The target is a DUF4145 domain-containing protein from Gammaproteobacteria.

Target sequence: MYFSKTELAIIQIERAIDLFIDERDFVSTLTLAGAAEEMLGNILHANGMENILAELHPWFQEKYDSDASFGQFARKANEIRNELKHGHSFPDLEHKVEVSEPLAAQMLMRALVNYKNFDLEPTVKMWKFVSWLKEREEEIFSNW

Starting nanobody, numbered sequentially along the chain: EVQLVESGGGLVQAGGSLRLSCVASGITIKNAAMAWYRQPPGNERDWVATIAVRGTDYADSVKGRFTVSRDNAKNTLYLQMNSLEPEDTATYYCWDIERDIWGQGTLVTVSS

Folding the sequences together gives this model.
């Protein structure tokens, strides 16, 4: 079967939302939402459009480190997602990686912002997650 | 000024029906993602239903009994509630999700 990048993003994001809300499977949520976020963000960047990491970089500099390069920020922002895909950092099966509801919710939000930056219409399930997030915004972003 | 105003709440016996209305002013809700939430007495606010451009969705507890809809000409969101149960007793709120605008709520009491 052949899928457009739009269809792939919708499939991954909607499944990630179901895993998040219905199953509280934050590991799988981070994996699927992280894949969609990265794919959409790379396409936005390749087309001269702003992606969520580019939007967040000035905020990170203002709040935490005014001298942080984009690369330094992106590495920190993607740390957990990268640990779920790669074994390069800390190549030890006993090494522990923190995964949490806020981290999974944040990655879903990043994927949805990239999706919206294409002016694509959100699905009902995407609005369900946005609703969930707006009610818990302070809790989810308290440590950012 | 932008407002969402709910109405249609009241006291109803179990098994009965009510239709709630949410009238928007100062904004057009035609293409807005809108939701209904409810807050049972002494409990947290619960999601009930969502209506967006691409469709509708419902909480499992109300699926098949409640229907969300809108009338674009009247700029009004509706919640049709059928087969009401005492557990449906709550203050019901409408919400414009993206604009983050809530109504003041309308109380529904379902008696045994």
């Amino acid at each position: 079967m052949y899928f457009s990048k739009t269809e792939l993003a919708i499939i991954q994001i909607e499944r990630a939302i179901d895993l998040f809300i219905d199953e509280r499977d934050f590991v799988s949520t981070l994996t699927l939402a992280g894949a969609a976020e990265e794919m959409l963000g790379n396409i936005l960047h390749a087309n001269g459009m702003e992606n969520i990491l580019a939007e967040l970089h000035p905020w990170f500099q203002e709040k935490y480190d005014s001298d942080a390069s984009f690369g330094q920020f992106a590495r920190k922002a993607n740390e957990i997602r990268n640990e779920l895909k790669h074994g390069h950092s800390f190549p030890d099966l006993e090494h522990k990686v923190e995964v949490s509801e806020p981290l999974a919710a944040q990655m879903l939000m990043r994927a949805l912002v990239n999706y919206k930056n294409f002016d694509l219409e959100p699905t009902v399930k995407m609005w369900k997650f946005v609703s969930w997030l707006k009610e818990r915004e302070e809790e989810i972003f308290s440590n950012w | 000024e932008v407002q969402l105003v709910e109405s249609g709440g009241g006291l109803v016996q179990a098994g009965g029906s009510l239709r709630l209305s949410c009238v928007a002013s100062g904004i057009t809700i035609k293409n807005a993602a809108m939701a209904w939430y409810r807050q049972p007495p002494g409990n947290e606010r619960d999601w009930v239903a969502t209506i967006a451009v691409r469709g509708t969705d419902y909480a499992d507890s109300v699926k098949g009994r409640f229907t969300v809809s809108r009338d674009n000409a009247k700029n009004t969101l509706y919640l049709q509630m059928n087969s009401l149960e005492p557990e449906d007793t709550a203050t019901y709120y409408c919400w414009d999700i993206e604009r983050d605008i809530w109504g003041q709520g309308t109380l529904v009491t379902v008696s045994s």

Nothing here was measured, and every structure and effect is a computed prediction.

The first step was E98M, in the nanobody's CDR3. E98 had formed a salt bridge with the target's K116 and rested against its W127. The mutation was predicted to be strongly deleterious, and no reliable complex could be modelled. Methionine is similar in length but uncharged, so the carboxylate may have mattered, though not necessarily through K116 alone. The starting sequence remained the working design.

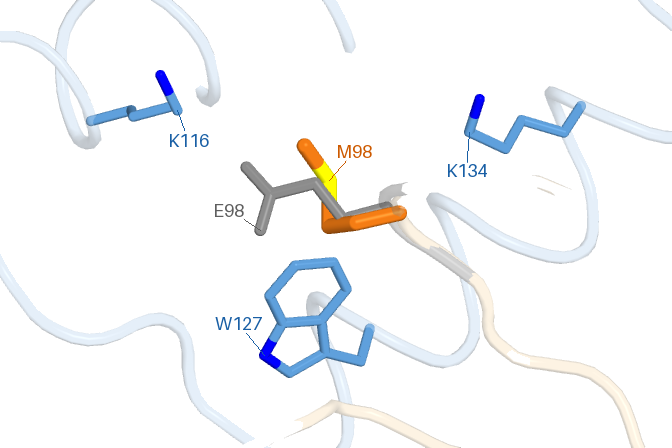
E98M near target residues K116, W127 and K134, with the old side chain in gray, the new one in orange and the target's residues in blue. Each close-up shows one of several predicted models, with close polar atoms joined by dashes; only those that persist from model to model count as bonds in the text.

The next step, A33F, changed a CDR1 alanine that lay against the target's W127. It was predicted to be highly deleterious and was dropped. The variant had no dependable placement on the target. A plausible reading is that a methyl group fitted beside the tryptophan where a phenyl ring could not.

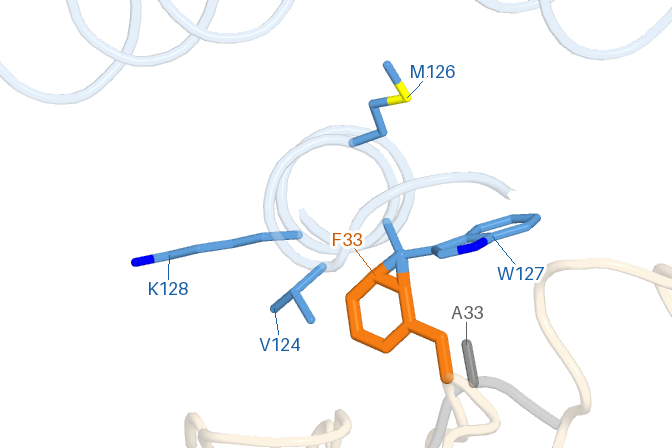
A33F beside target residues V124, M126, W127 and K128.

R54A shortened a CDR2 arginine that had touched the target's E121 and T123 and hydrogen-bonded to the E121 backbone. The predicted effect was neutral, and the working design kept R54. Alanine still reached T123 but lost both interactions with E121, which suggests that they had contributed little. A hydrogen bond seen in a model need not be important, since exposed polar groups can bond to water instead.

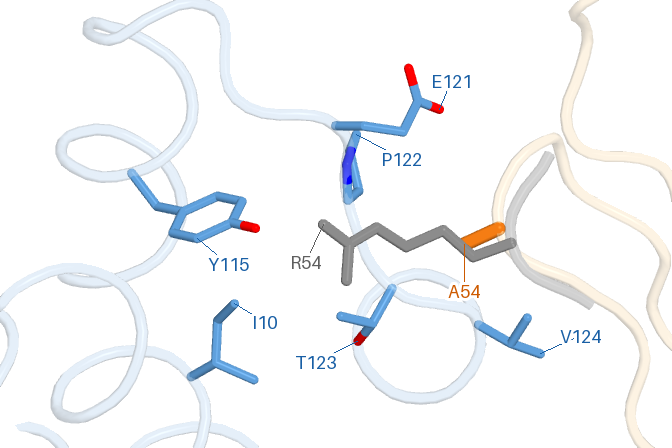
R54A with target residues E121, P122, T123 and V124.

In CDR3, I97N replaced an isoleucine that had packed against the target's W127 and S131. This step was predicted to be severely deleterious, leaving the binding mode uncertain, and it was not kept. An amide pressed against the tryptophan would probably give up its water without finding enough hydrogen-bond partners in return.

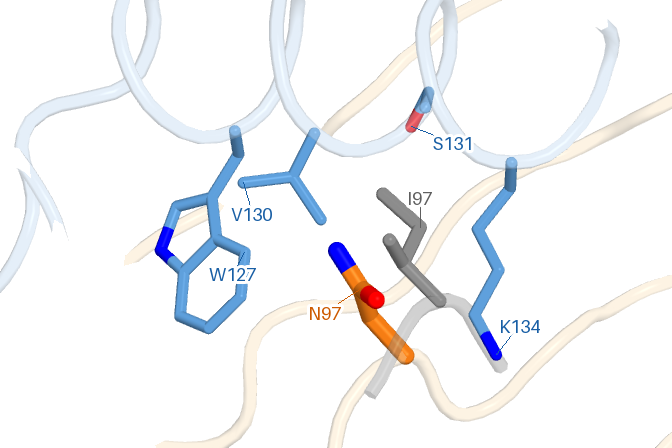
I97N facing target residues W127, V130, S131 and K134.

V53E altered a CDR2 valine in contact with the target's E121. The prediction was that it would be deleterious, so valine stayed. The new glutamate still touched E121, bringing two negative charges together, and their repulsion was the likely cause. The nanobody's R54 also lost its hydrogen bond to the E121 backbone and its contact with T123. New contacts from the nanobody's Y37 to target S131, and from its A52 to target V124, apparently did not compensate.

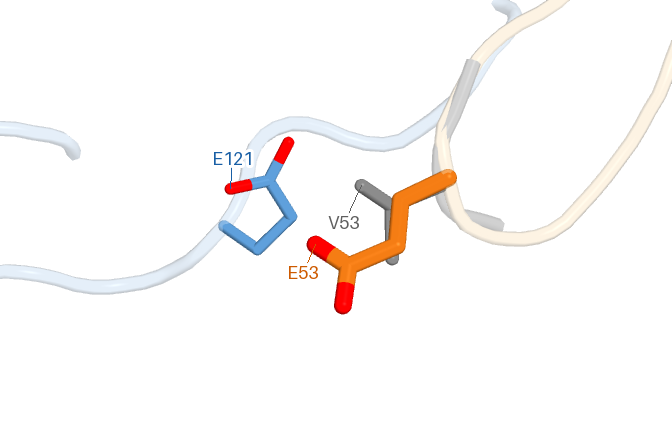
V53E next to target residue E121.

D57E lengthened a CDR2 aspartate that had only grazed the target's V124 and K128. It was predicted to be beneficial and entered the working design. With one more methylene group, the side chain packed against V124, and the extra reach probably explained the gain. The surrounding contacts shifted too. The nanobody's Y37 moved its hydrogen bond from target E135 to S131, its T50 gained contact with target W127, and its A52 traded W127 for V124. Its R54 lost the hydrogen bond to the target's E121 backbone.

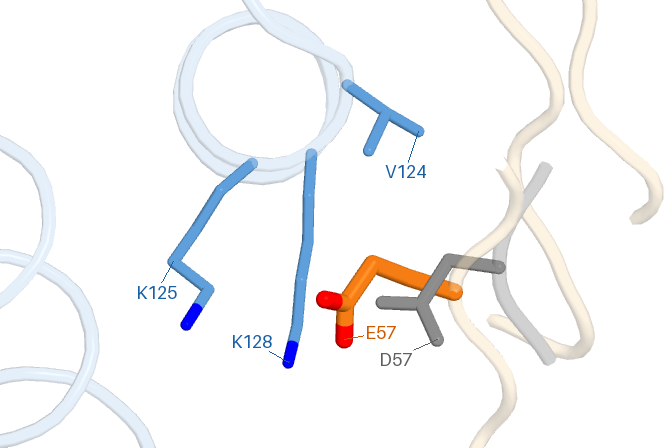
D57E alongside target residues V124, K125 and K128.

G55L added a side chain to a CDR2 glycine that had only brushed the target's V124. A large deleterious effect was predicted, with no trustworthy docked structure, and glycine was retained. There may have been no room for a side chain, or the loop may have needed backbone angles that only glycine adopts easily.

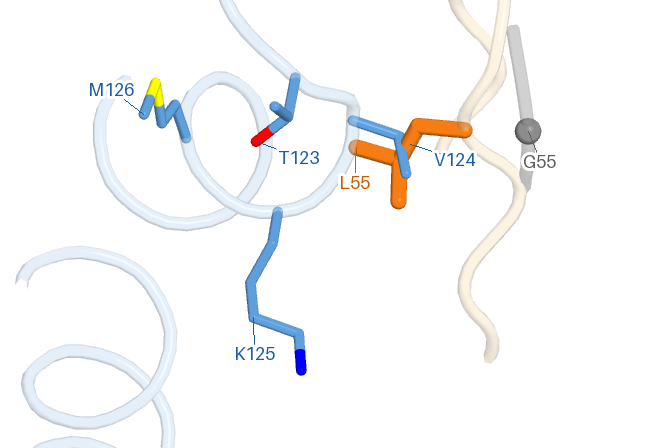
G55L laid onto the earlier design's pose, near target residues T123, V124, K125 and M126.

V53R returned to the CDR2 valine that sat against the target's E121. This mutation was predicted to be beneficial. Arginine preserved the packing and added a salt bridge to E121. Together with V53E, the result pointed to charge as the deciding property, because a negative side chain fared worse than valine and a positive one fared better. The working design now carried V53R/D57E.

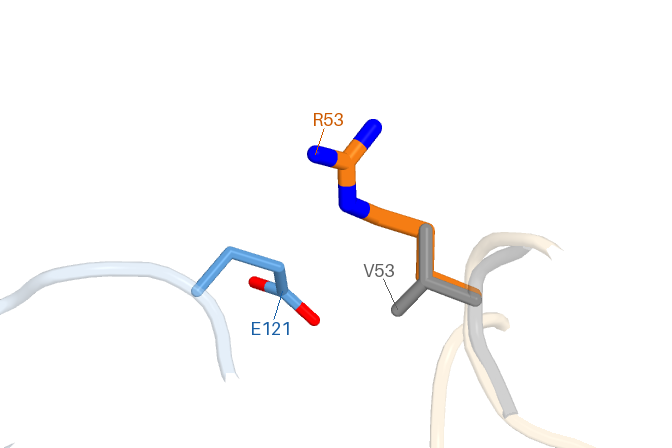
V53R next to target residue E121.

E57D restored the original aspartate in CDR2. In the working design, E57 had packed on the target's V124 and also formed a salt bridge with its K128. The reversal was predicted to be strongly deleterious, and E57 stayed. Aspartate kept contact with V124 but lost the salt bridge. Since both residues are negatively charged, the difference probably came from length, with only glutamate reaching far enough to pair with the lysine.

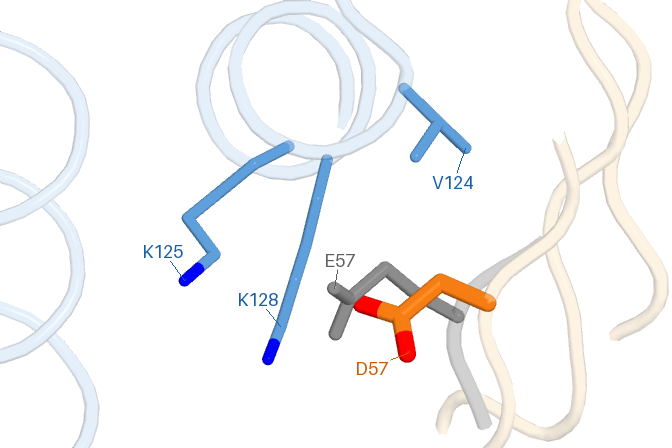
E57D alongside target residues V124, K125 and K128.

The following step was A52P, at a CDR2 alanine resting on the target's V124. It was predicted to be markedly deleterious and was set aside, having yielded no credible bound arrangement. Proline adds bulk, restricts the backbone and removes an amide hydrogen, any of which could have disturbed a loop lying so close to the target.

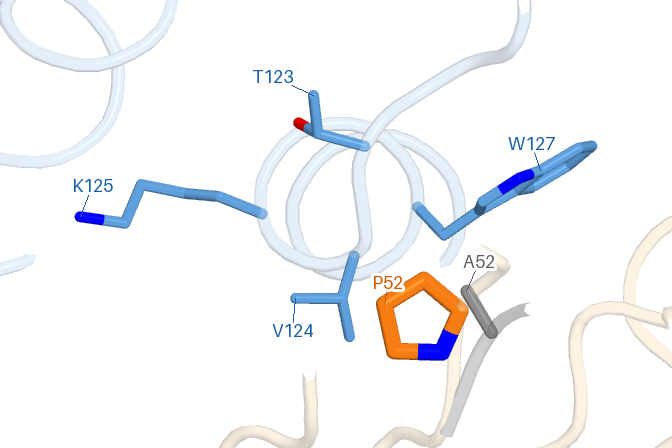
A52P laid onto the earlier design's pose, near target residues T123, V124, K125 and W127.

E98I revisited the CDR3 glutamate, which by then touched the target's W127 but no longer paired with its K116. The predicted outcome was again strongly deleterious, with no well-defined complex, and E98 was kept. Both hydrophobic replacements had thus fared badly, whether or not there was a salt bridge to lose. The contacts did not explain this, although the glutamate may have helped to shape CDR3 or keep its surface hydrated.

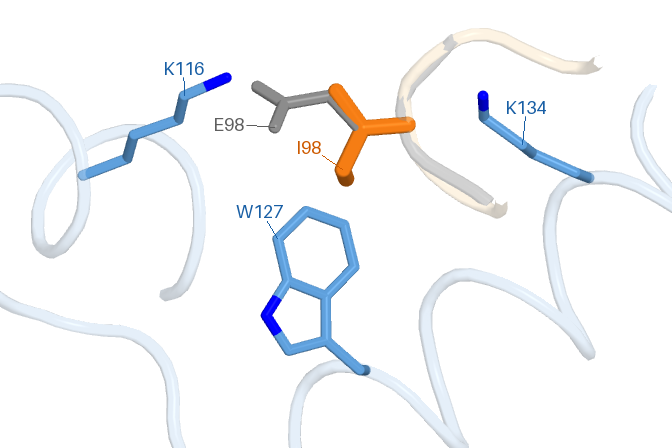
E98I laid onto the earlier design's pose, near target residues K116, W127 and K134.

I97A trimmed the CDR3 isoleucine, which at this stage packed against the target's W127 and S131 and made a backbone hydrogen bond to its K134. The step was predicted to be beneficial, making the working design V53R/D57E/I97A. Alanine retained only the W127 contact, but the nanobody's framework engaged further, with R45 meeting target E135 and W47 meeting target S131. The nanobody's Y37 switched its hydrogen bond to the backbone of that serine, while its T50 lost target V124 and its W95 lost target E135. The smaller side chain may have let the nanobody settle more closely against the helix. Alanine is also nonpolar, which could explain why it fared so differently from asparagine.

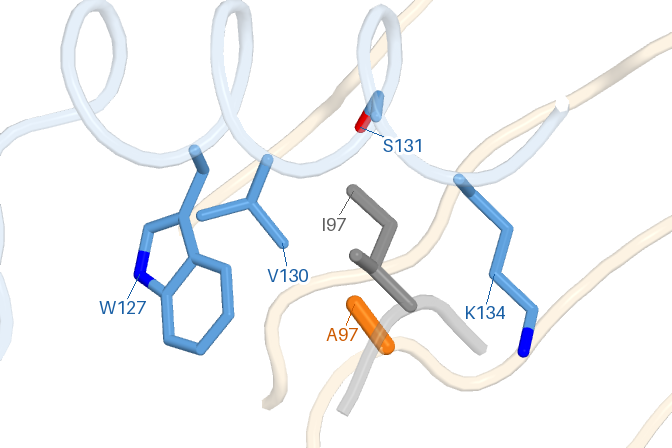
I97A facing target residues W127, V130, S131 and K134.

A52V enlarged the CDR2 alanine, which now touched both V124 and W127 of the target. The mutation was predicted to be highly deleterious and was not adopted. No convincing complex emerged. Valine lacks proline's ring yet fared similarly, so limited space was the simplest explanation for both.

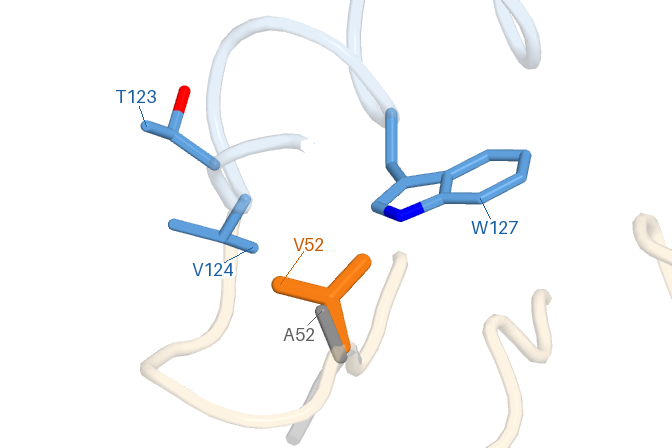
A52V laid onto the earlier design's pose, near target residues T123, V124 and W127.

A97Y put an aromatic ring in place of the CDR3 alanine that contacted the target's W127. Its effect was predicted to be severely deleterious, and alanine remained. The variant could not be positioned reliably. Aromatic rings can stack well, but only where there is room, and the residues tried here suggested a tight site suited to a small nonpolar group.

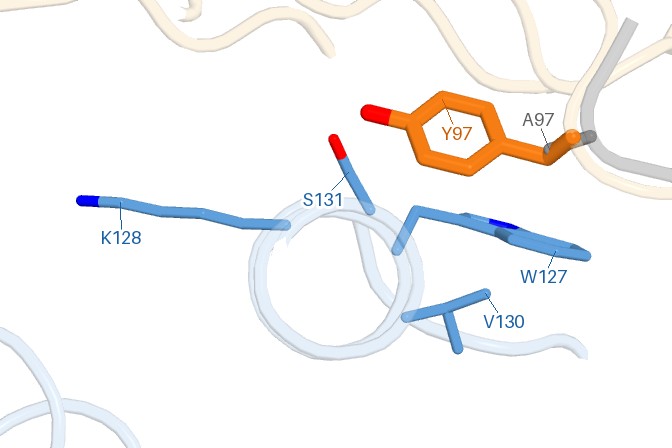
A97Y facing target residues W127, K128, V130 and S131.

G55D placed an acid at the CDR2 glycine that skimmed the target's V124. It was predicted to be strongly deleterious, gave no dependable binding mode, and left the working design unchanged. A charged side chain had fared as poorly as the hydrophobic leucine, which suggested a need for glycine's small size or backbone freedom.

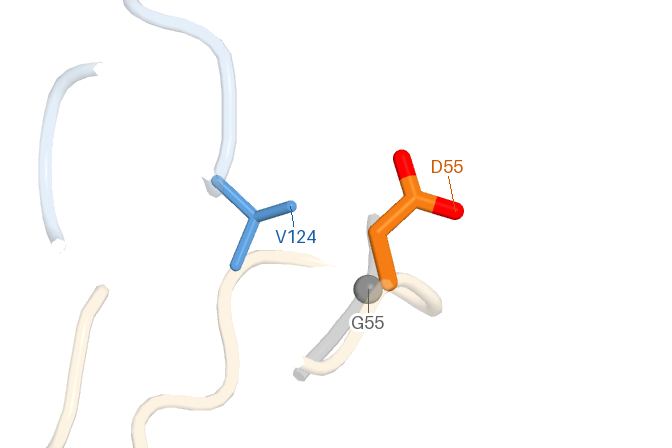
G55D near target residue V124.

The best design overall was V53R/D57E/I97A. It was predicted to be far better than the starting nanobody, and its interface was modelled with confidence.

Final sequence: EVQLVESGGGLVQAGGSLRLSCVASGITIKNAAMAWYRQPPGNERDWVATIARRGTEYADSVKGRFTVSRDNAKNTLYLQMNSLEPEDTATYYCWDAERDIWGQGTLVTVSS

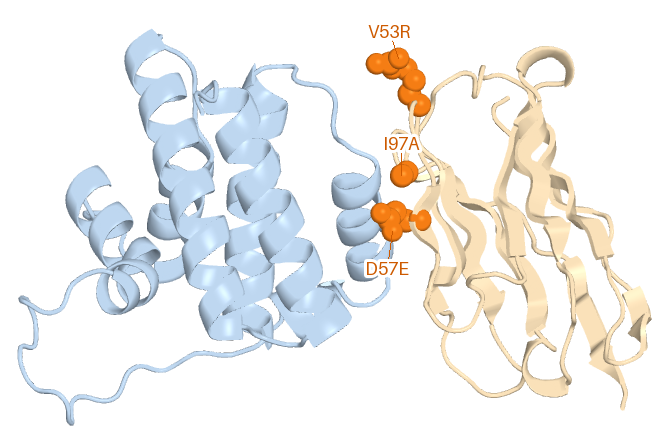
The whole final complex, with the target in pale blue, the nanobody in pale orange and the side chains that differ from the start as orange spheres.

The predictions favored a binder that fitted closely around the target's helical V124, W127 and S131. Small nonpolar residues suited nanobody positions 33, 52 and 97, all of which met W127 as alanines, and glycine suited position 55. Around this patch, the predictions favored long side chains of complementary charge, with the nanobody's R53 paired to target E121 and its E57 to target K128. Glutamate was also preferred at nanobody position 98, whereas R54 appeared dispensable.

The remaining contacts were modelled but never probed by mutation. The nanobody's Y37, W47, T50 and W95 gathered around target S131, its R45 and D100 formed salt bridges with target E135 and K134 respectively, and its W102 packed against both of those residues. Its D60 lay near the like-charged target D22, with unknown effect.

On the nanobody, the predictions argued against added bulk at 33, 52 or 55, asparagine or tyrosine at 97, a hydrophobic replacement at 98, a negative charge at 53, and an acid at 57 too short to reach the target's K128.